# Mutating a minibinder against bacterial gamma-glutamyltransferase

The target is a bacterial gamma-glutamyltransferase.

Target sequence: MVSERELISNHPTFVMRDSRPWIAIGTPGGHTIGQTVPQMIMNLVDFRMDIQAALAAPRISFVEPDILSLEASVPEAVRSDLAARGHNVRVTRAIGNAHGLTIEYDGSGKPVRFTGGADPRGQGRAAGY

Starting binder sequence: QRVRFSDLSPSERRIVREFERVARLLRRPGLSLLVFFDINGRRYRVIFFFDGDDLIIEIYRLQ

Here is the predicted structure of the unmutated complex.
């Protein structure tokens, strides 16, 4: 069967605050962009993680028609609860690859701090952290 | 080149709907969401923001 997945290239996603970029997240393409980027945004905004922690946090993804893929670092209790709720849970090594930054502004609207992060899922190839 | 949601493919609609849910969860004064994506060479810019209680979704095809 030919895959339903289309070729999806990454482009940045911005959370704007007061008409200015606050959070920028990009991923180098993949069929999970519509699922992974929202998770990272929620990690930053709702869970108040810093950018590096938000990128590093465990991810989940839905794979059509009925697979819920979880990274192995998702806590066992969470995996068990999802399975008990009837999800077809699969454990996977890594979901996506992303990078991002946050931007802070002073009272005049001038950017004064950029804080960047790189996805540990892909860092062993390039970043030298 | 603004386009309607109904003009999108099923896969494009799915991406927009996923970010719509994010925009609703992130509803806070002064926040909006700007998303760029590319499917099969078609590039999009999508803006999500609230006008009062209404979530406005503006979809632009870039190429």
């Amino acid at each position: 069967m030919v895959s339903e997945r289309e070729l999806i290239s990454n482009h940045p996603t911005f959370v704007m605050r007061d008409s200015r970029p606050w959070i920028a997240i990009g991923t180098p393409g993949g069929h999970t962009i519509g699922q992974t980027v929202p998770q990272m945004i929620m990690n930053l905004v709702d869970f108040r993680m810093d950018i590096q922690a938000a990128l590093a946090a465990p991810r989940i993804s839905f794979v059509e028609p009925d697979i819920l893929s979880l990274e192995a670092s998702v806590p066992e209790a969470v995996r068990s609860d999802l399975a008990a709720r009837g999800h077809n849970v699969r454990v996977t090594r890594a979901i996506g690859n992303a990078h991002g930054l946050t931007i802070e502004y002073d009272g005049s609207g001038k950017p004064v701090r950029f804080t960047g992060g790189a996805d540990p899922r892909g860092q062993g190839r390039a970043a030298g952290y | 080149q603004r386009v309607r949601f109904s003009d999108l493919s099923p896969s494009e609609r799915r991406i927009v709907r996923e970010f719509e849910r994010v925009a609703r969860l992130l509803r806070r004064p002064g926040l909006s969401l700007l998303v760029f994506f590319d499917i099969n060479g078609r590039r999009y810019r999508v803006i999500f923001f609230f006008d009062g209680d209404d979530l406005i979704i503006e979809i632009y095809r870039l190429q």

Every structure and every change in binding described here is a computed prediction, and none has been measured.

## D38L

Asp38, in the binder's first strand, rests against target Ser9 and shares a backbone hydrogen bond with it. True or false: D38L is predicted to outperform the starting design? False, the two roughly tie, and the starting design stays.

Leucine still touches target Ser9, but the hydrogen bond and some neighboring contacts disappear, while binder Phe19 reaches target Ile33. The gains and losses may cancel.

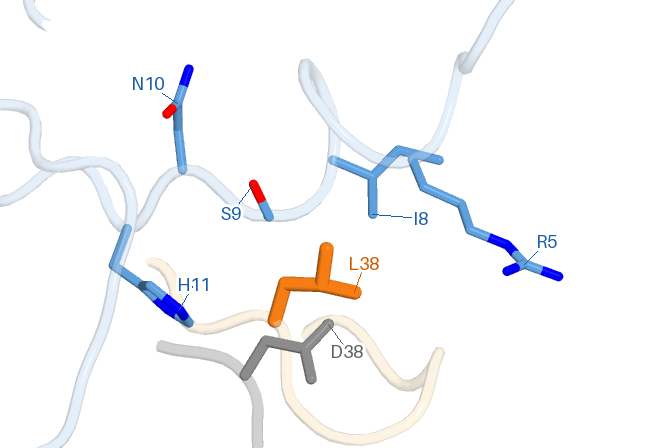
D38L, with the old side chain in gray, the new one in orange, and target residues including Ser9 and His11 in blue. The close-ups each come from a single predicted structure, whose polar contacts are dashed; some don't hold up in repeat predictions, and the text doesn't count them.

## L31D

Binder Leu31 sits in a loop, against target Arg17 and Trp22. Is complex formation favored or disfavored by L31D? Strongly disfavored, the prediction says, so leucine stays.

The variant cannot be placed reliably on the target. An acid beside an arginine sounds attractive, but the site probably needs nonpolar contact with the tryptophan ring and the arginine's hydrocarbon stem.

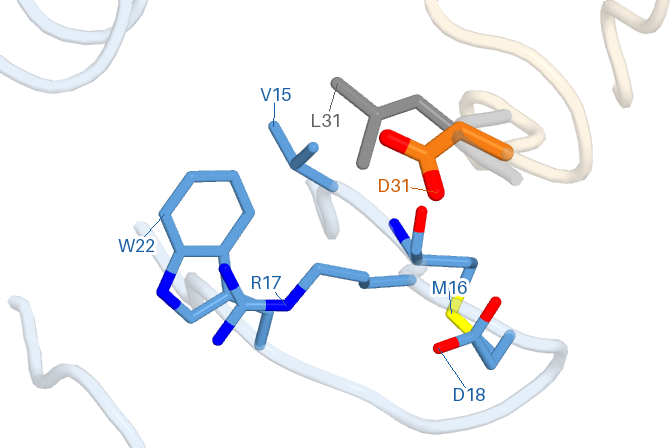
L31D laid onto the earlier design's pose, near target Val15, Arg17 and Trp22.

## L31F

L31F puts an aromatic ring in place of the same leucine, beside target Arg17 and Trp22. How is the thermodynamic favorability of binding affected? It is predicted to fall steeply, and the mutation is dropped.

Again no dependable complex emerges. Hydrophobicity alone is apparently insufficient: the site seems to require leucine's size and branched shape too.

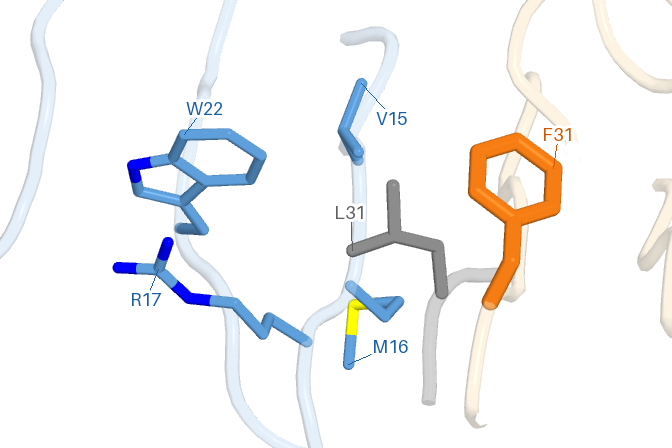
L31F laid onto the earlier design's pose, beside target Arg17 and Trp22.

## D38S

Return to binder Asp38 and its backbone pairing with target Ser9. Would D38S count as an affinity-maturing change? Yes, predicted affinity rises, and this variant becomes the best design so far.

Serine keeps the backbone bond and adds a hydrogen bond of its own to target Ser9. A small, neutral, polar group seems to suit this spot, though the new bond need not be the cause of the gain.

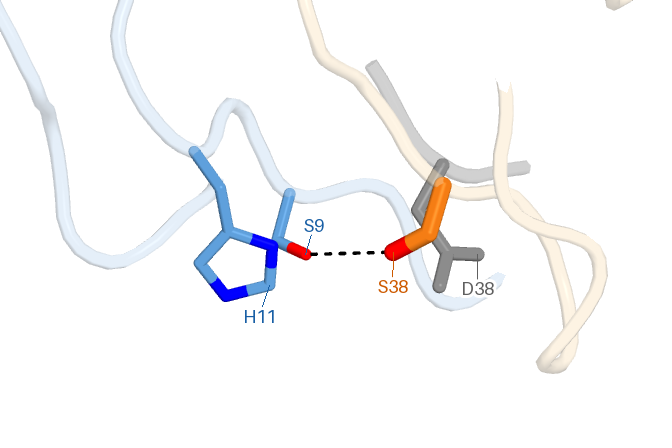
D38S with target Ser9 and His11.

## S38H

Binder Ser38 now engages target Ser9 through both backbone and side chain. Does S38H bring about stronger binding? No, modeled binding about matches the best design so far, which keeps its serine.

Histidine only grazes target Leu7 and Ile8, and the bonds to target Ser9 vanish. The contacts do not explain the tie, but it suggests those bonds are dispensable.

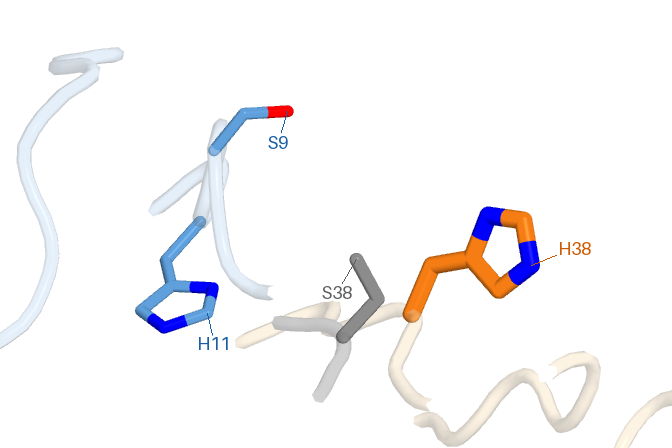
S38H with target Ser9 and His11.

## F36Q+S38Y

Binder Phe36 lies against target His11, Pro12 and Phe14 and makes backbone bonds along that stretch, while binder Ser38 bonds to target Ser9. True or false: F36Q+S38Y would outperform the best design so far? False, it is predicted to bind far worse, and neither mutation is kept.

No trustworthy bound arrangement is found. Losing the phenyl ring that covers a nonpolar patch is a plausible cause, but the bulky tyrosine could also contribute.

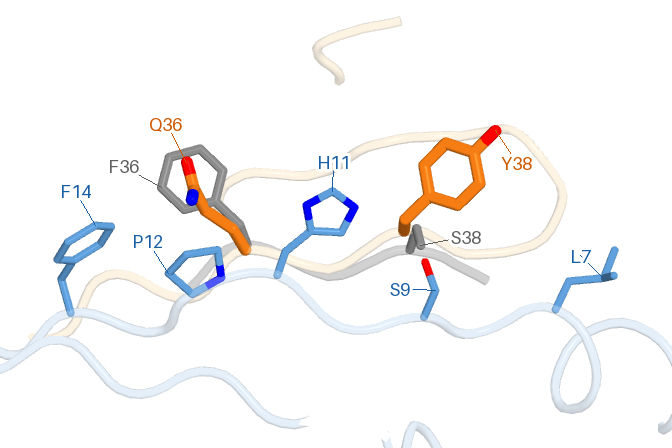
F36Q+S38Y with target Ser9, His11, Pro12 and Phe14.

## R28D

Arg28, in a binder loop, forms a salt bridge with target Asp46, and R28D reverses its charge. Is complex formation favored or disfavored? Favored in the prediction, so R28D joins D38S in the best design so far.

The aspartate has no lasting partner on the target. Elsewhere, binder Ile15 now meets target Ile33 and binder Leu33 meets target Val15, while other contacts lapse, including binder Leu34 with target Met16. Perhaps the binder settles into a better overall fit. A salt bridge in a model is no guarantee that a residue helps.

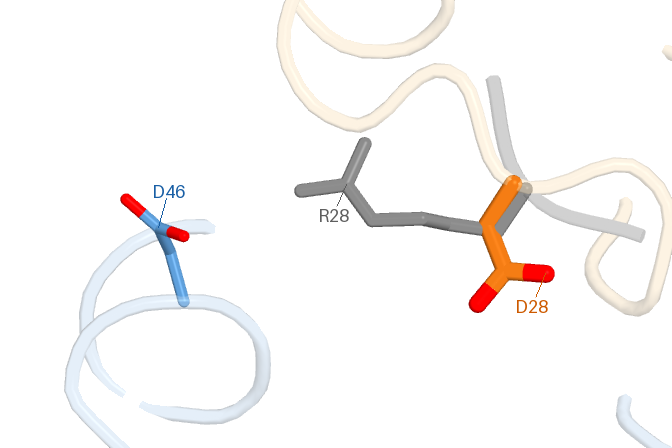
R28D with target Asp46.

## F19L

Phe19 projects from the binder's helix onto Val37, Pro38 and Ile41 of a target helix. What does F19L do to the thermodynamic favorability of binding? The computed favorability goes down, so phenylalanine remains.

Leucine touches target Ile33 instead, and binder Glu18 and Val22 also lose contacts with that helix. Despite some new contacts elsewhere, the smaller side chain probably cannot span the surface the ring covers.

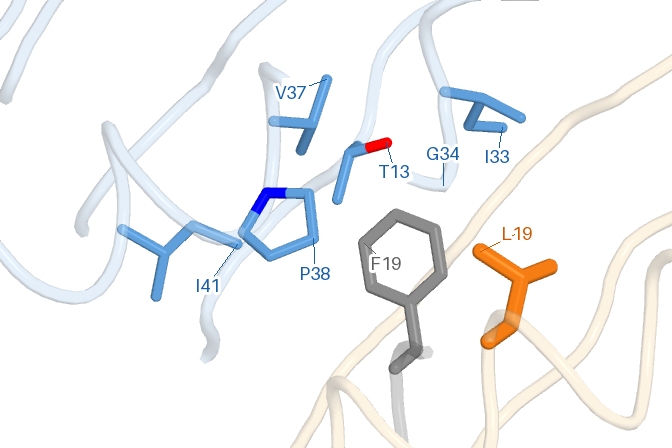
F19L with target Ile33, Val37, Pro38 and Ile41.

## G30A+L34M

Gly30, in a binder loop, skims target Met16, Arg17 and Asp18. Binder Leu34, in the strand, holds target Phe14 by backbone pairing and side-chain contact. Would G30A+L34M mature affinity? No, predicted affinity stays about flat, and the pair is left behind.

Both new residues reproduce the old contacts. The loop seems to have room for a methyl group, and methionine is a reasonable nonpolar substitute for leucine, although opposing effects could be hidden in the pair.

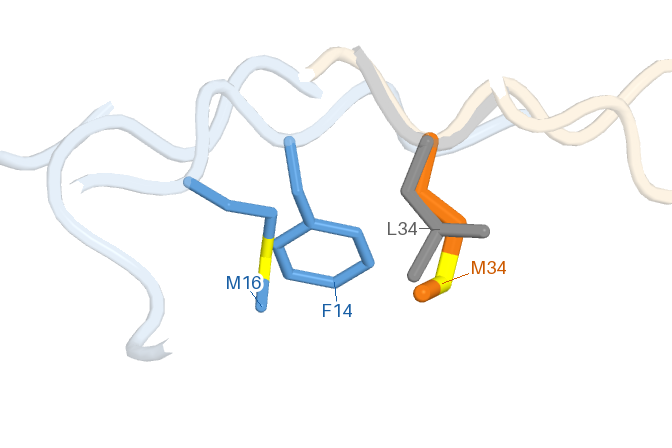
L34M with target Phe14 and Met16.

## L34E

L34E places a charge where binder Leu34 leans on target Phe14. Does stronger binding result? No, binding is predicted to weaken, and leucine is retained.

Glutamate preserves both the backbone bond and the contact with the ring. The likely cost is chemical, since a carboxylate against an aromatic face gives up water and gets little in return.

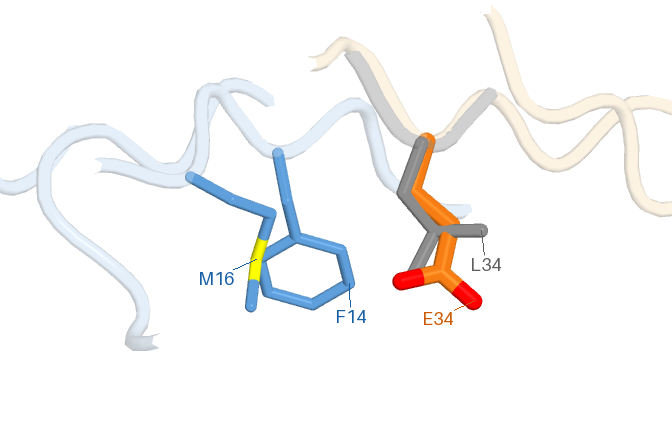
L34E with target Phe14 and Met16.

## I15N

Ile15, in the binder's helix, makes a hydrophobic contact with target Ile33. True or false: I15N would bind better than the best design so far? False, it underperforms in the prediction and is set aside.

Asparagine leaves target Ile33 and only brushes target Gly34. A polar amide is presumably a poor partner for this greasy end of the target helix.

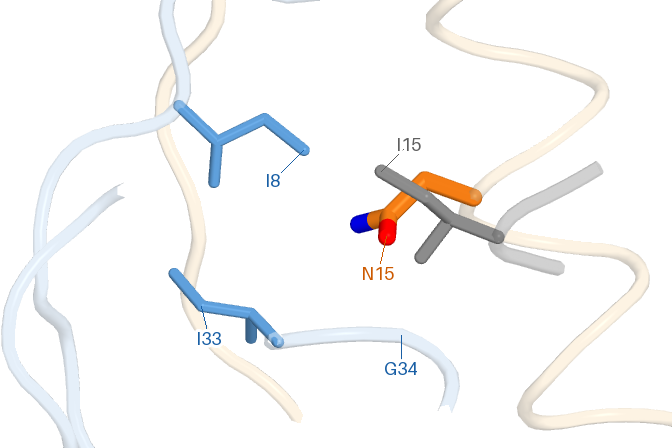
I15N with target Ile8, Ile33 and Gly34.

## I15V

Suppose binder Ile15, facing target Ile33, is shortened by a carbon. Does I15V favor or disfavor complex formation? Neither: predicted binding is essentially unaffected, and isoleucine stays.

Valine still reaches target Ile33. Taken with the asparagine variant, this suggests that nonpolar character matters more here than exact length.

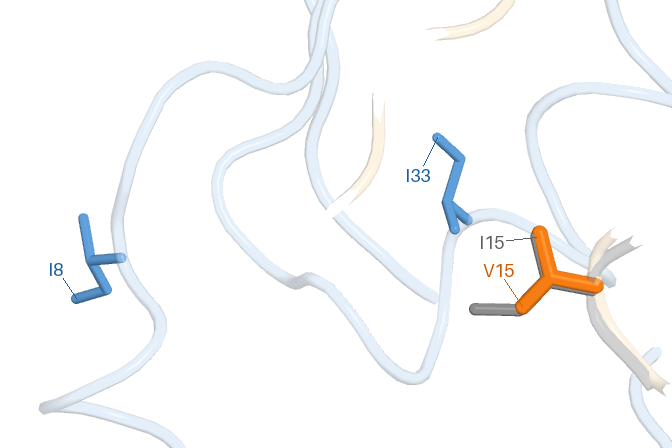
I15V with target Ile8 and Ile33.

## L25N+N40Y

Leu25 in the binder's helix touches target Met42, whereas Asn40 in a binder loop now has no consistent partner. How does L25N+N40Y affect the favorability of binding? It is computed to go down, so both mutations are discarded.

Tyrosine gains contact and a backbone bond with target Leu7. However, binder Asn25 merely approaches target Asp46, and neither it nor binder Leu26 holds target Met42. Uncovering that methionine may outweigh the tyrosine's contacts, but neither mutation is tested alone.

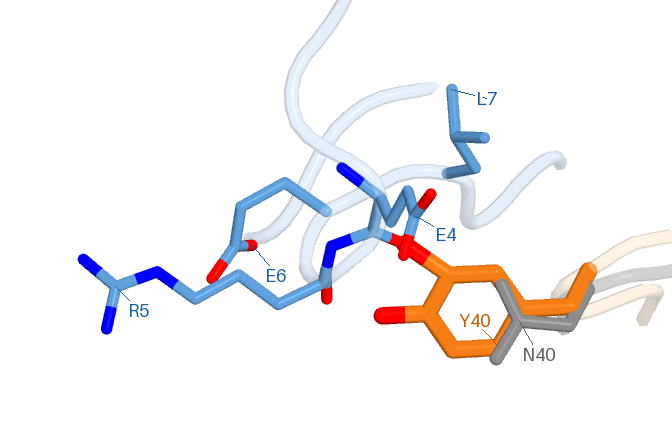
N40Y with target Glu4, Arg5, Glu6 and Leu7.

## S32P

Ser32, in the binder's first strand, pairs backbone to backbone with target Met16. Would S32P be an affinity-maturing change? No, it severely erodes predicted affinity and is rejected.

The variant has no convincing position on the target. Proline lacks an amide hydrogen and restricts the backbone, so it probably disrupts the pairing between binder and target strands.

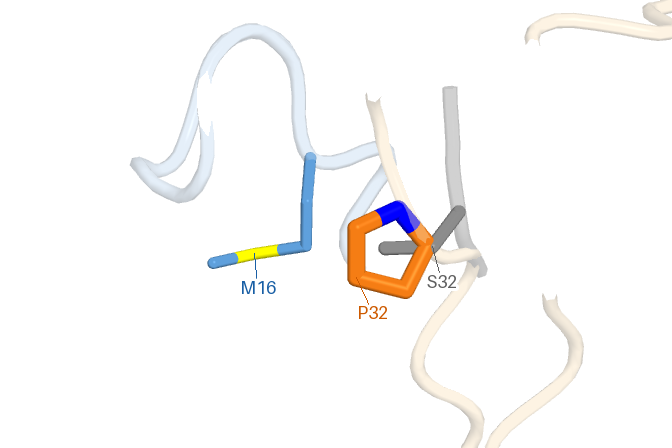
S32P laid onto the earlier design's pose, beside target Met16.

## S38W

In the best design so far, binder Ser38 bonds to the backbone of target Leu7 and touches target His11. Does S38W strengthen binding? No, modeled binding weakens, and serine stays.

Tryptophan lies against target Glu6 and makes a backbone hydrogen bond to target His11, giving up the link to target Leu7. Since histidine is tolerated here, the larger indole may exceed what fits comfortably.

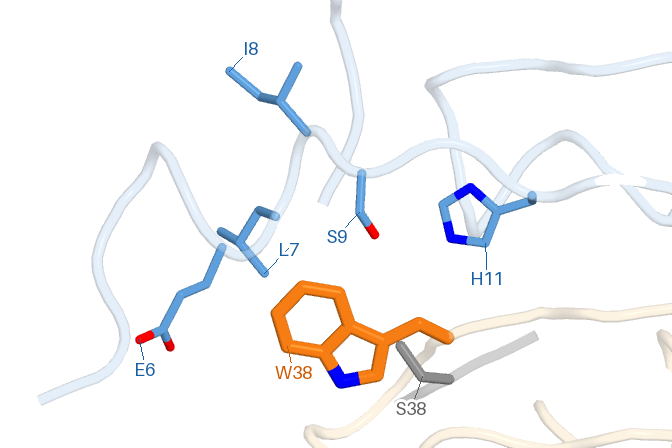
S38W with target Glu6, Leu7 and His11.

## R14K

Arg14, in the binder's helix, makes only glancing contact with target Glu64. True or false: R14K would outperform the best design so far? False, the two are predicted to be about level, so arginine is kept.

Lysine does form a salt bridge with target Glu64. Such a pair may earn little because both charges already interact well with water.

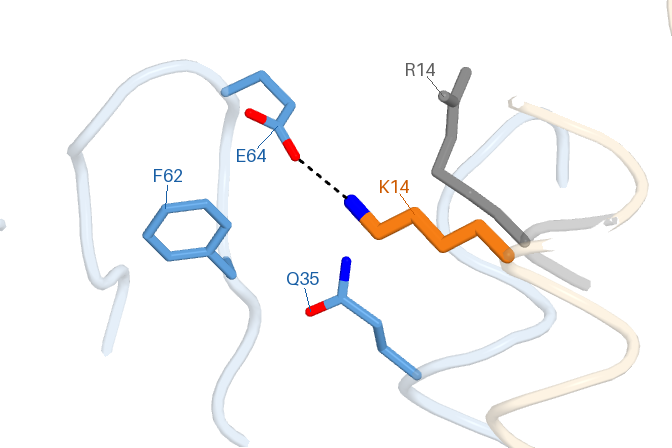
R14K with target Gln35, Phe62 and Glu64.

## L34S

Consider binder Leu34 again, paired with target Phe14 and resting against it. Is the complex favored or disfavored by L34S? Heavily disfavored, according to the prediction, and leucine remains.

The backbone bond survives, but the side-chain contact with target Phe14 is gone, and binder Phe36 slips off target Pro12. Strand pairing here appears to need the support of a sizable nonpolar side chain.

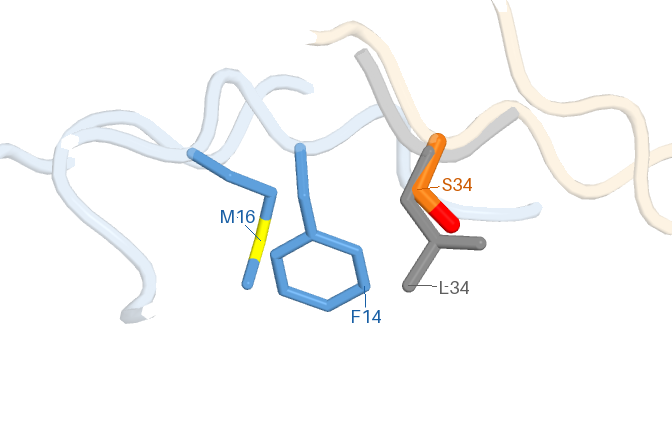
L34S with target Phe14 and Met16.

## E18N+V22L

On the binder's helix, Glu18 sits against target Gly34, and Val22 against target Pro38 and Ile41. How does the favorability of binding respond to E18N+V22L? It is predicted to go up, and both mutations are carried forward.

Asparagine stays against target Gly34 and adds a hydrogen bond to its backbone. Leucine keeps valine's partners and extends to target Met42. Either could improve the fit between the helices, and the credit cannot be divided.

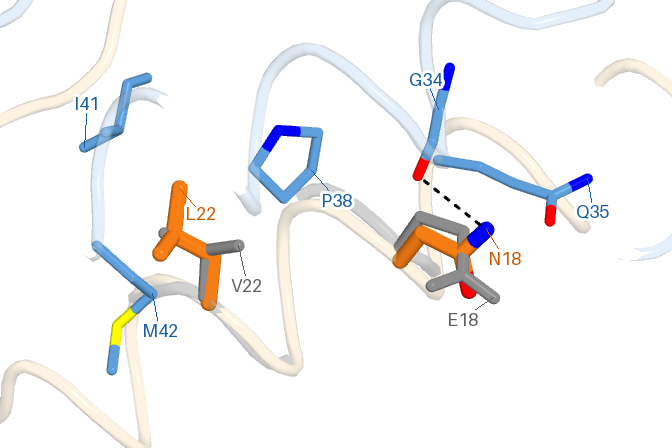
E18N+V22L with target Gly34, Pro38, Ile41 and Met42.

## L33M

Leu33, in the binder's strand, contacts target Val15. Would L33M mature affinity? No, expected affinity is about unchanged, so the mutation is not adopted.

Methionine makes only faint contact with target Phe14, Val15 and Ile41. The tie suggests that close packing at this position contributes little.

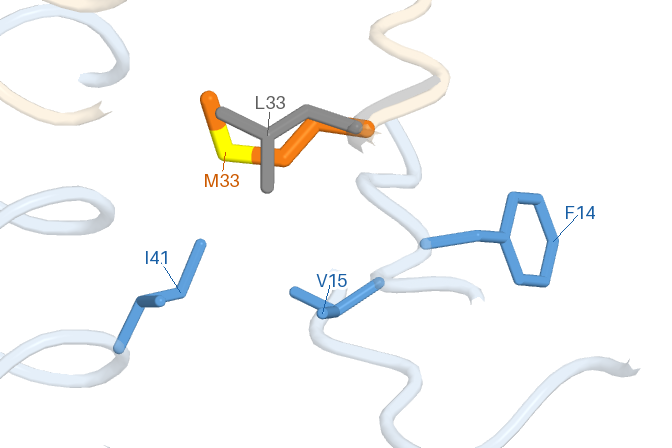
L33M with target Phe14, Val15 and Ile41.

## What this target wants from a binder

The best design overall carries E18N+V22L+R28D+D38S. It is predicted to bind far better than the starting design, and its interface is modeled with confidence.

Final binder sequence: QRVRFSDLSPSERRIVRNFERLARLLRDPGLSLLVFFSINGRRYRVIFFFDGDDLIIEIYRLQ

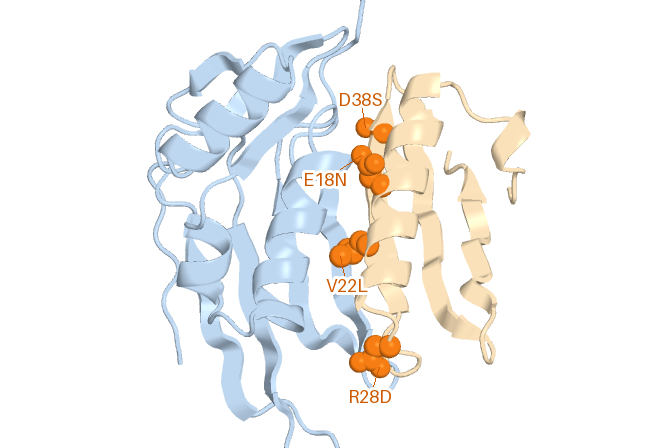
The final complex, with the target pale blue, the binder pale orange and the side chains of E18N+V22L+R28D+D38S as orange spheres.

The predictions favor a binder strand that pairs with the target's backbone and covers it with nonpolar side chains. Binder Ser32, Leu34 and Phe36 bond to target Met16, Phe14 and Pro12, respectively. On the binder, position 32 should avoid proline, and position 34 prefers a sizable hydrophobic residue to a small polar or acidic one. Phenylalanine is the safer choice at 36, although it is changed only in a double mutation. In the preceding loop, leucine at 31 fares far better against target Arg17 and Trp22 than aspartate or phenylalanine.

They also favor a largely nonpolar binder helix along the target helix from Ile33 to Val45. That means isoleucine or valine at binder position 15, phenylalanine at 19, asparagine at 18 together with leucine at 22, and probably leucine at 25. Shrinking the side chain at 19 or making 15 polar weakens predicted binding.

At the binder's edges, the predictions prefer aspartate to arginine at 28, and serine or histidine at 38, where tryptophan is best avoided. Salt bridges to target Asp46 and Glu64 bring no predicted advantage in these variants, so backbone pairing and well-fitted nonpolar contact deserve priority.